# Designing a minibinder against a Nocardioides BON domain-containing protein

The starting design was a helical minibinder of 93 residues that lay against its target mainly through its third and fourth helices and the loop between them. The target was a BON domain-containing protein from Nocardioides, possibly just one domain of it. No affinities were measured, and all structures and outcomes here are predictions.

Target sequence: MNDIQLERRLERALIDDDRTHEMGVRVVVAGGRVVASGEVASEERRQAVIAVICEAEPGLPVADQLTLATPDASPPSGHERITPPLQ

Starting design: SKEKKKLKKKKKELKKYKKYFSPKDYEKFKKKANQILNEFDEEPIKSKRYLKIALSFLYNFEDYIKEGFYSEKIIEKQAKLVLENIERLKEEQ

In silico complex, binder last:
Amino acid sequence: MNDIQLERRLERALIDDDRTHEMGVRVVVAGGRVVASGEVASEERRQAVIAVICEAEPGLPVADQLTLATPDASPPSGHERITPPLQ
Amino acid sequence: SKEKKKLKKKKKELKKYKKYFSPKDYEKFKKKANQILNEFDEEPIKSKRYLKIALSFLYNFEDYIKEGFYSEKIIEKQAKLVLENIERLKEEQ
Repeated sequence: MNDIQLERRLERALIDDDRTHEMGVRVVVAGGRVVASGEVASEERRQAVIAVICEAEPGLPVADQLTLATPDASPPSGHERITPPLQ
Repeated sequence: SKEKKKLKKKKKELKKYKKYFSPKDYEKFKKKANQILNEFDEEPIKSKRYLKIALSFLYNFEDYIKEGFYSEKIIEKQAKLVLENIERLKEEQ
């Protein structure tokens, strides 16, 4: 399997896996390692992404270049967040 | 299919979050989600891959809600990722 085929396989695994369902992560296979990049919503998702990759390709080290999403709001002089109602 | 049932169930669960959006923001989300998901439902022979992408949209959006992100920009970003992944599937097949 060449590097491009492996990259696509790993990206597909991230979409398919119930722990991740992640479309925004890109995988580059180069220099004998797997580099994962992109933005994810939470640290839990970041860790799940790395776990899925490690399970799918246990023979290569994984370089984690993921970032966590931050609020996209400009300085919020008002409020943009809606507090969940008490159930 | 199994994926289609999961998608319908997940769509119903997202209704529980209506209270967390302004009415305008929720209607924009619902319109974009339905627009994307209707394309998956209009053809009786839909690939399993397409349904997985639709599920990813809903799960990722749920994660953003849990982290407190309720913005139109997040909705648009996730919708764009769906379209990009659909195009990628068409080119690979």

The binder's helix 3 ran from the target's Arg12 and Asp16, past His21, to Ala41 and Arg45. The binder's loop residue Phe69 rested on the target's Ala69, Thr70 and Pro71. Helix 4 covered the target's Met23 and paired charged side chains with its Glu39, Glu11, Arg8 and Arg12. Each trial was made from, and compared with, the best design so far, called the baseline.

## Trial 1: positions 69, 81 and 92

The binder's phenylalanine 69 to threonine, leucine 81 to glutamine and glutamate 92 to leucine together scored below the baseline. Phe69 had packed against the target's Ala69, Thr70 and Pro71, Leu81 had covered its Met23 and Gly24, and Glu92 had formed salt bridges with its Arg8 and Arg12. The variant could not be placed reliably on the target. Making two greasy contacts polar while removing a complementary charge offered several possible causes, which this trial could not separate. The starting design remained the baseline.

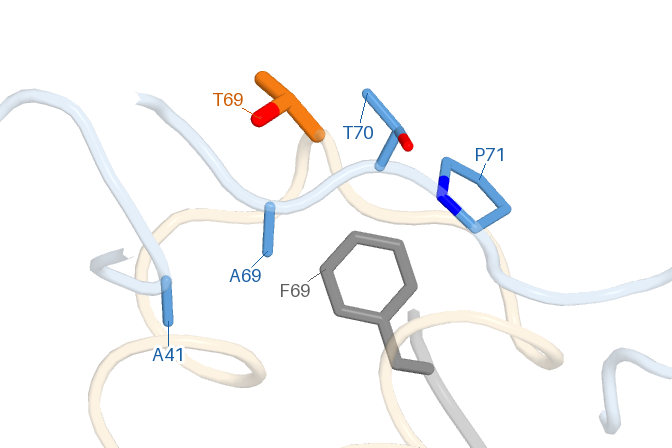
Phenylalanine 69 to threonine, overlaid on the earlier pose near the target's Ala41, Ala69, Thr70 and Pro71, with the old side chain gray, the new one orange and target residues blue. Each close-up shows one of several predicted models, with close polar atoms joined by dashes; the text counts only contacts that most of the models share.

## Trial 2: positions 21, 49 and 85

Phenylalanine 21 to leucine, arginine 49 to phenylalanine and asparagine 85 to tryptophan scored above the baseline, and all three were carried forward. In helix 3, the binder's Arg49 had paired with the target's Asp16 but also sat close to its like-charged Arg12. Phe49 instead packed against Arg12 and Ile15. In helix 4, Trp85 preserved the asparagine's hydrogen bond to the target's Met23 backbone and added packing against Glu11, Arg12, Ile15 and Met23. The binder's Leu21 only grazed the target.

The two aromatic rings probably helped by covering the target's Ile15 and the hydrocarbon stems of its charged neighbours, though neither substitution was tested alone.

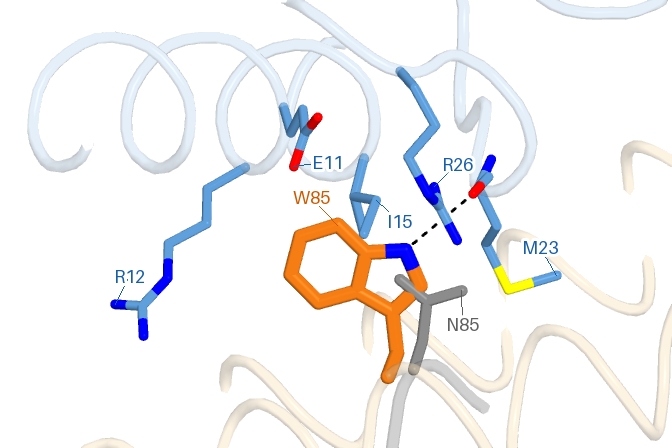
Asparagine 85 to tryptophan, with the target's Glu11, Arg12, Ile15, Met23 and Arg26.

## Trial 3: positions 56 and 60

With serine 56 to histidine and asparagine 60 to aspartate, the design scored far below the baseline. Both positions lay in the binder's helix 3, where Ser56 had nestled against the target's His21 and Met23, and Asn60 had hydrogen-bonded to the His21 backbone. No dependable pose emerged. Histidine may have been too bulky for the space, and aspartate lacks the amide with which asparagine donates hydrogen bonds. Neither was kept.

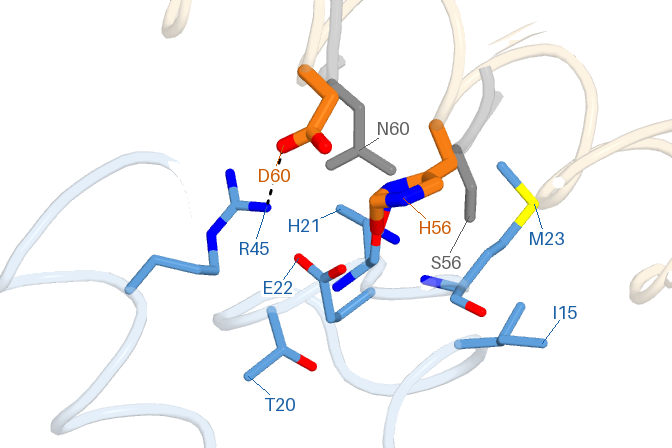
Serine 56 to histidine and asparagine 60 to aspartate, with the target's Ile15, Thr20, His21, Glu22, Met23 and Arg45.

## Trial 4: positions 49, 68 and 88

Phenylalanine 49 to isoleucine, glycine 68 to asparagine and arginine 88 to aspartate scored far below the baseline and were dropped. The binder's Phe49 had covered the target's Arg12 and Ile15, while Gly68, in the loop, had only brushed the target's C-terminal tail. Arg88 had bridged to the target's Glu11, despite lying near its Arg8 and Arg26. The variant's position on the target was uncertain. Branched isoleucine might have fitted less well than a flat ring, or the loop might have needed glycine's flexibility, but no single cause could be assigned.

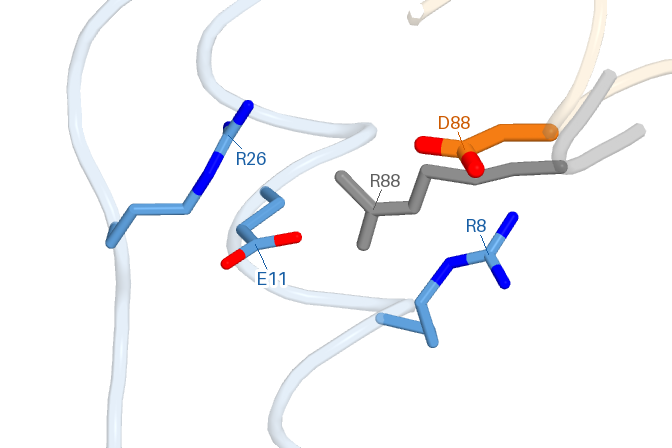
Arginine 88 to aspartate, with the target's Arg8, Glu11 and Arg26.

## Trial 5: positions 66 and 88

The pairing of lysine 66 to glutamine with arginine 88 to glutamine also scored far below the baseline, which stayed in place. The binder's Lys66 had made only glancing contact with the target's Pro84. A neutral Gln88 could not form the salt bridge to the target's Glu11, although it would also have eased repulsion from Arg8 and Arg26. The prediction gave no trustworthy pose, and the old contacts did not fully explain so large a drop.

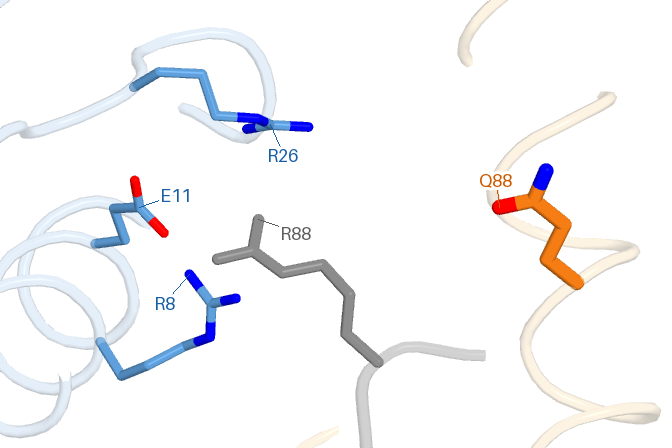
Arginine 88 to glutamine, overlaid on the earlier pose beside the target's Arg8, Glu11 and Arg26.

## Trial 6: position 56

Serine 56 to aspartate, on its own, scored far below the baseline and was discarded. The binder's serine had fitted against the target's His21 and Met23, whereas the aspartate variant had no convincing placement. A carboxylate is costly to shield from water, and this one would have been near the target's acidic Asp16 and Glu22. Together with the histidine in trial 3, this suggested a site suited to a small, uncharged side chain.

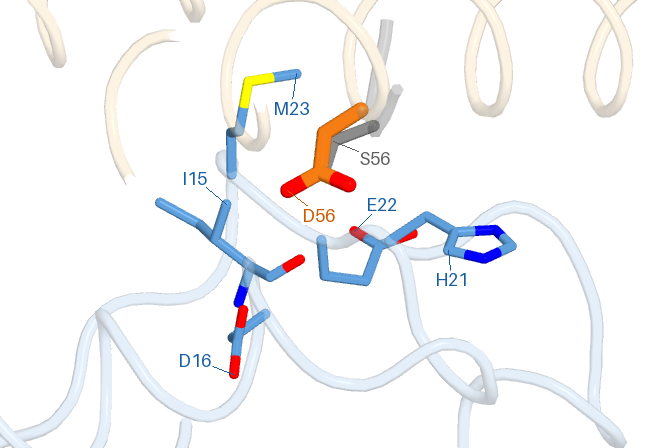
Serine 56 to aspartate, with the target's Ile15, Asp16, His21, Glu22 and Met23.

## Trial 7: positions 63 and 69

Aspartate 63 to tyrosine and phenylalanine 69 to leucine scored above the baseline and replaced it. The binder's Asp63 had formed a salt bridge with the target's Arg45. Tyr63 packed against that arginine instead and hydrogen-bonded to the target's Ser42. Leu69 settled on the target's Ala41, rather than on the Ala69 to Pro71 stretch where the phenylalanine had lain.

The pose shifted too. The binder's Ser56 gained a hydrogen bond to the target's His21, and Gln78 reached its Met23, while Glu67 left the target's Ala41 and Ser42 and came near its like-charged Glu44. Better overall seating may have outweighed the lost salt bridge, but the credit belonged to the pair.

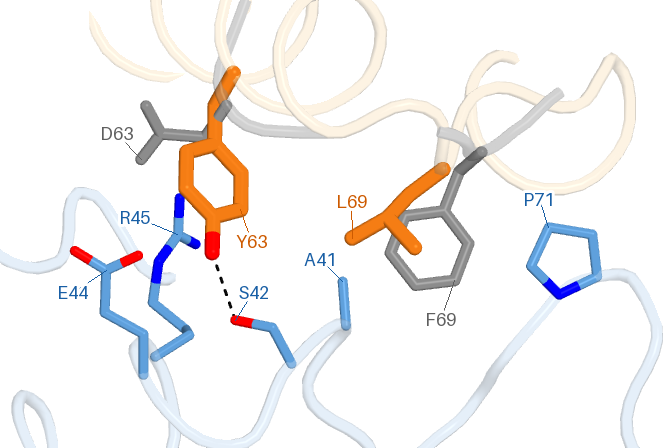
Phenylalanine 69 to leucine and aspartate 63 to tyrosine, with the old binder overlaid on the new pose near the target's Ala41, Ser42, Glu44, Arg45 and Pro71.

## Trial 8: position 67

Glutamate 67 to glutamine scored about level with the baseline. It removed the negative charge near the target's Glu44, leaving a side chain that just brushed Ser42. The binder's Tyr63 and Leu69 also picked up packing on the target's Ala41 and Pro71, respectively. The repulsion had probably been mild, as is common where water can screen charges, and Glu67 was retained.

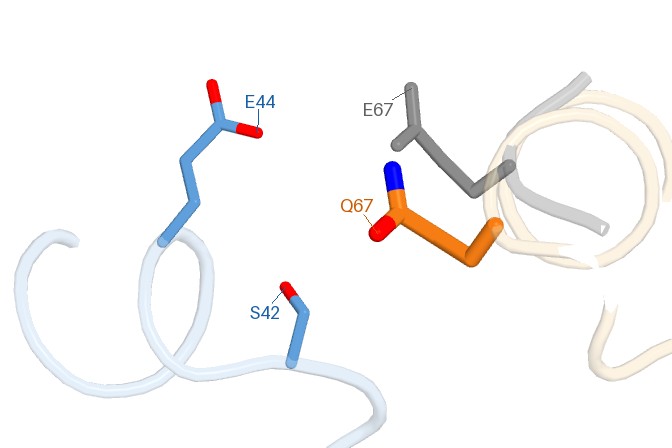
Glutamate 67 to glutamine, with the target's Ser42 and Glu44.

## Trial 9: position 69

The design scored much the same with leucine 69 to lysine. Where the binder's leucine had packed against the target's Ala41, lysine hydrogen-bonded to that residue's backbone. One modest contact seemed to compensate for the other, and the baseline kept its leucine.

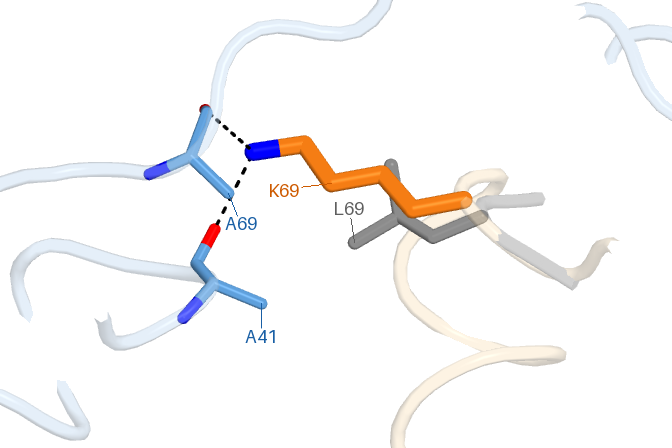
Leucine 69 to lysine, with the old binder overlaid on the new pose beside the target's Ala41 and Ala69.

## Trial 10: position 49

Phenylalanine 49 to methionine scored on a par with the baseline and was not adopted. Methionine packed against the target's Arg12 and Ile15, just as the ring had. The pose moved, bringing the binder's Tyr63 onto the target's Ala41 and Leu69 onto its Pro71, while Gln78 lost touch with its Met23. Position 49 therefore appeared to need hydrophobic reach more than an aromatic ring.

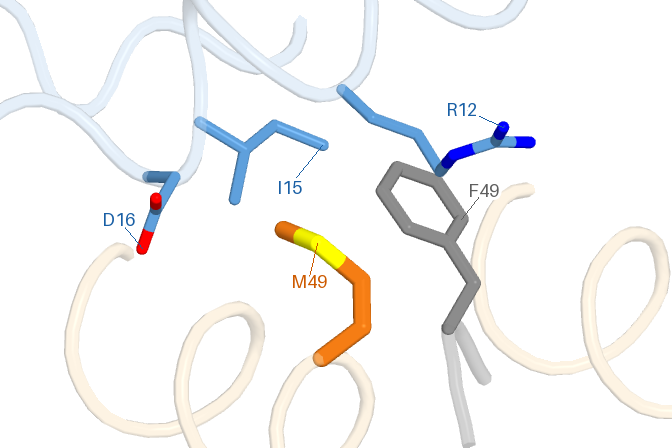
Phenylalanine 49 to methionine, with the target's Arg12, Ile15 and Asp16.

## Trial 11: positions 36, 48 and 69

Isoleucine 36 to valine, lysine 48 to glutamate and leucine 69 to lysine together scored neither clearly above nor below the baseline. The binder's positions 36 and 48 had no lasting contact with the target before or after. Lys69 again hydrogen-bonded to the target's Ala41 backbone, and this time packed against that residue as well, suggesting that its long stem could stand in for leucine. None of the three was kept.

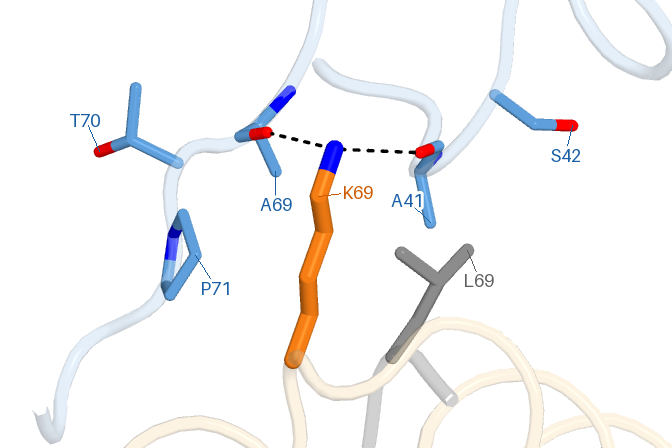
Leucine 69 to lysine, with the target's Ala41, Ser42, Ala69, Thr70 and Pro71.

## Trial 12: positions 77, 81 and 88

Lysine 77 to serine, leucine 81 to arginine and arginine 88 to tyrosine, all in the binder's helix 4, scored below the baseline. Ser77 lost the salt bridge to the target's Glu39. Arg81 still packed on the target's Met23, bonded to its backbone and paired with Glu11, but no longer covered Gly24. Tyr88 gave up the Glu11 salt bridge and leaned on the target's Arg8.

As the pose shifted, the binder's Tyr63 and Leu69 gained packing, but Ile53 left the target's Ile15, and both Gln78's packing and Trp85's hydrogen bond at the target's Met23 disappeared. The new polar contacts apparently did not repay these losses, and the baseline stood.

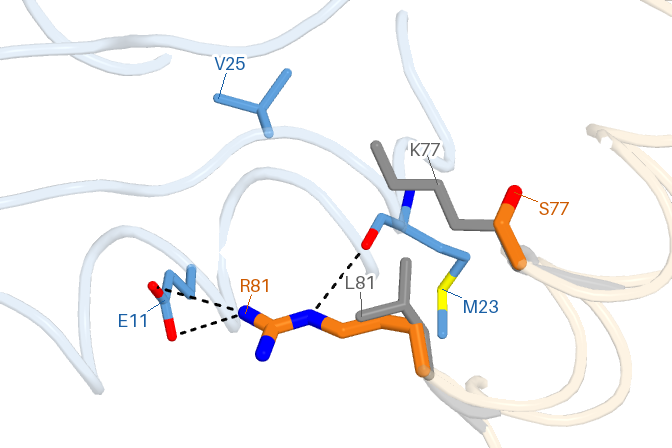
Leucine 81 to arginine and lysine 77 to serine, with the old binder overlaid on the new pose near the target's Glu11, Met23 and Val25.

## Trial 13: position 82

Valine 82 to alanine scored above the baseline and was carried forward. Both side chains packed against the target's Met23, and the binder's Leu69 gained contact with the target's Pro71. That gain had also appeared in trials that brought no improvement, so the contacts alone did not explain the result. Alanine may have left more room for the methionine, or its greater helix propensity may have steadied the binder's helix 4.

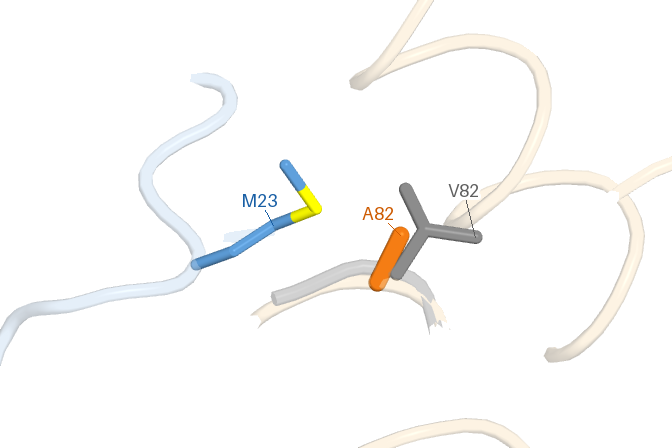
Valine 82 to alanine, with the target's Met23.

## Trial 14: positions 70, 73 and 88

Combining tyrosine 70 to isoleucine, lysine 73 to arginine and arginine 88 to glutamate gave a design that scored above the baseline and took its place. The binder's position 70 had no steady target contact with either residue. Arg73 formed a salt bridge with the target's Glu39, where the lysine had lacked a stable partner. Arg88 by then no longer paired with the target's Glu11 and simply sat near its Arg8, so Glu88 turned a repulsion into a salt bridge.

In the shifted pose, the binder's Leu69 reached the target's Thr70, and Ile53 left its Ile15. Better charge matching was the likely benefit, though no substitution was isolated. Aspartate at 88 had fared poorly in trial 4, but it was shorter, had different companions and entered a baseline that still had the Glu11 bridge.

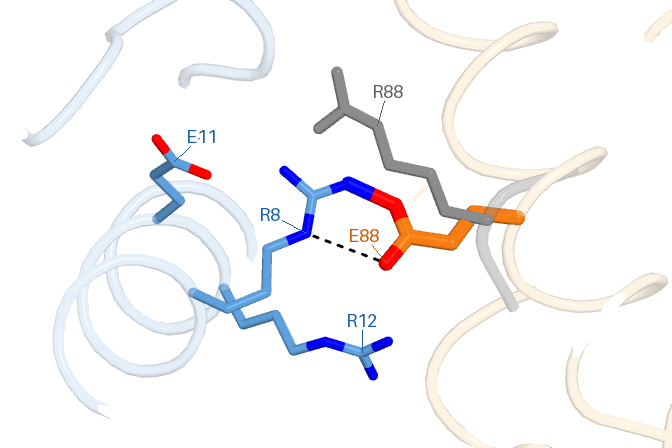
Arginine 88 to glutamate, with the target's Arg8, Glu11 and Arg12.

## Trial 15: positions 52, 59 and 82

Lysine 52 to arginine, tyrosine 59 to leucine and alanine 82 to leucine scored far below the baseline and were set aside. The binder's Lys52 had formed a salt bridge with the target's Asp16, Tyr59 had rested on its His21, and Ala82 had touched its Met23. No reliable complex was predicted. Crowding by Leu82 would fit the earlier preference for alanine over valine, but losing the ring at 59 or reshaping the charge at 52 could also have contributed.

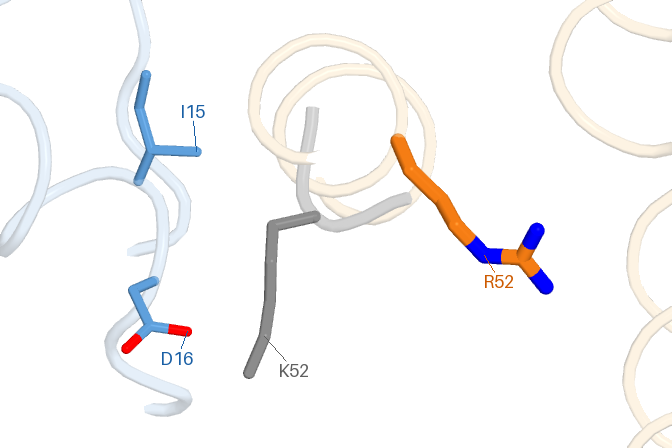
Lysine 52 to arginine, overlaid on the earlier pose beside the target's Ile15 and Asp16.

## Trial 16: positions 64, 67 and 71

A variant with tyrosine 64 to phenylalanine, glutamate 67 to glycine and serine 71 to arginine scored far below the baseline and was not kept. The binder's Phe64 actually extended the tyrosine's packing on the target's Ala41 to Val40 and Ala69. Gly67 lost a faint contact with the target's Ser42, and Arg71 lost the serine's contact with its Asp72. These changes seemed too small to explain the drop. Glycine may have loosened the end of the binder's helix 3, or replacing Ser71 may have disturbed the turn into helix 4.

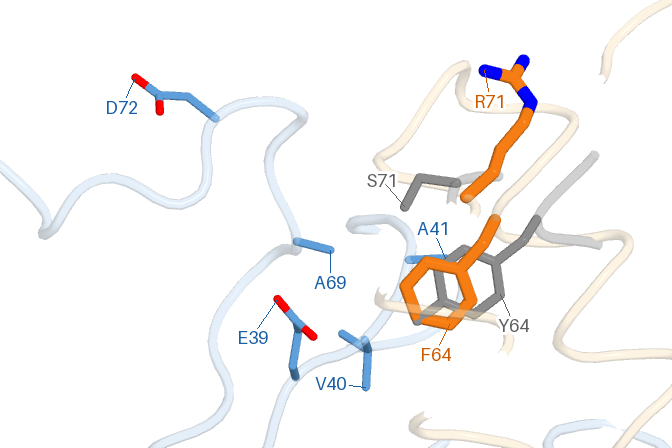
Tyrosine 64 to phenylalanine and serine 71 to arginine, with the target's Glu39, Val40, Ala41, Ala69 and Asp72.

## Trial 17: positions 52, 60 and 88

Lysine 52 to tyrosine, asparagine 60 to serine and glutamate 88 to glycine scored far below the baseline and were dropped. The binder's Lys52 and Glu88 had formed salt bridges with the target's Asp16 and Arg8, respectively, and Asn60 had hydrogen-bonded to its Arg45. The variant could not be positioned with confidence. It lacked both charges, had a shorter side chain at 60 and carried a glycine inside a helix, any of which could have mattered.

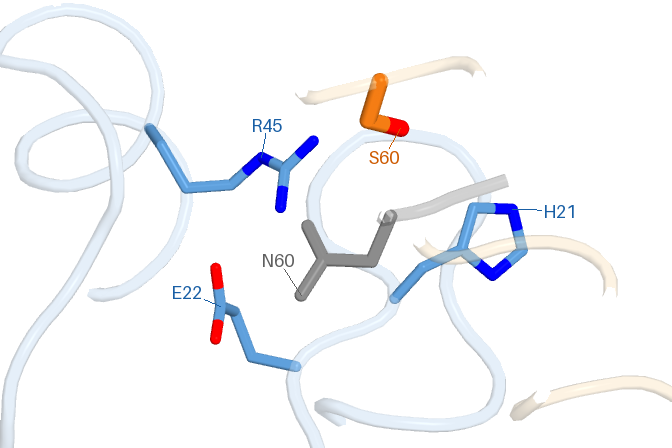
Asparagine 60 to serine, overlaid on the earlier pose near the target's His21, Glu22 and Arg45.

## The final design

The best design came from trial 14 and carried the substitutions of trials 2, 7, 13 and 14. It scored far above the starting design, and its interface was predicted with confidence.

Final design: SKEKKKLKKKKKELKKYKKYLSPKDYEKFKKKANQILNEFDEEPIKSKFYLKIALSFLYNFEYYIKEGLISERIIEKQAKLALEWIEELKEEQ

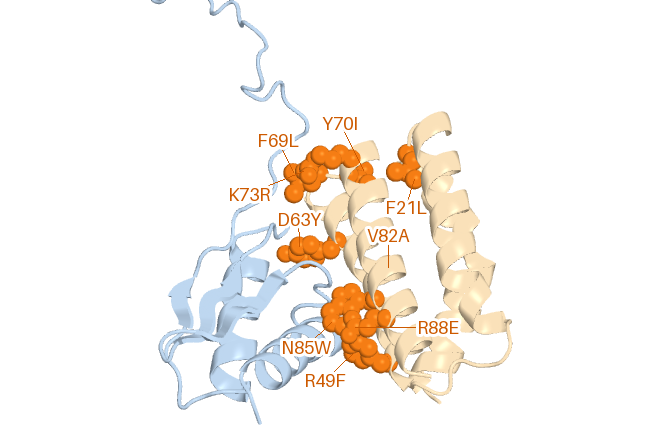
The final complex, with the target pale blue, the binder pale orange and the side chains that differ from the start shown as orange spheres.

## What the predictions favored for this target

The predictions favored large hydrophobic side chains over the target's Arg12 and Ile15: phenylalanine or methionine at binder position 49, and tryptophan at 85, which also bonded to the target's Met23 backbone. That methionine was surrounded by the binder's Phe57, Gln78, Leu81 and Ala82, with alanine preferred to valine at 82. The target's His21 was met by the binder's small, neutral Ser56 and aromatic Tyr59.

Around the target's Ala41, Ser42 and Arg45, the favored binder combined packing and hydrogen bonding through Asn60, Tyr63 and Tyr64, with leucine or lysine about equally suitable at 69. Complementary charges bordered these patches. The binder's Lys52 met the target's Asp16, Arg73 and Lys77 met its Glu39, and Glu88 and Glu92 met its Arg8 and Arg12.

The clearest thing to avoid was aspartate at binder position 56. On weaker evidence from combined substitutions, the predictions also disfavored bulk at 56 or 82, polar replacements for Leu81, glycine in the contacting helices, and removing salt bridges without a compensating contact.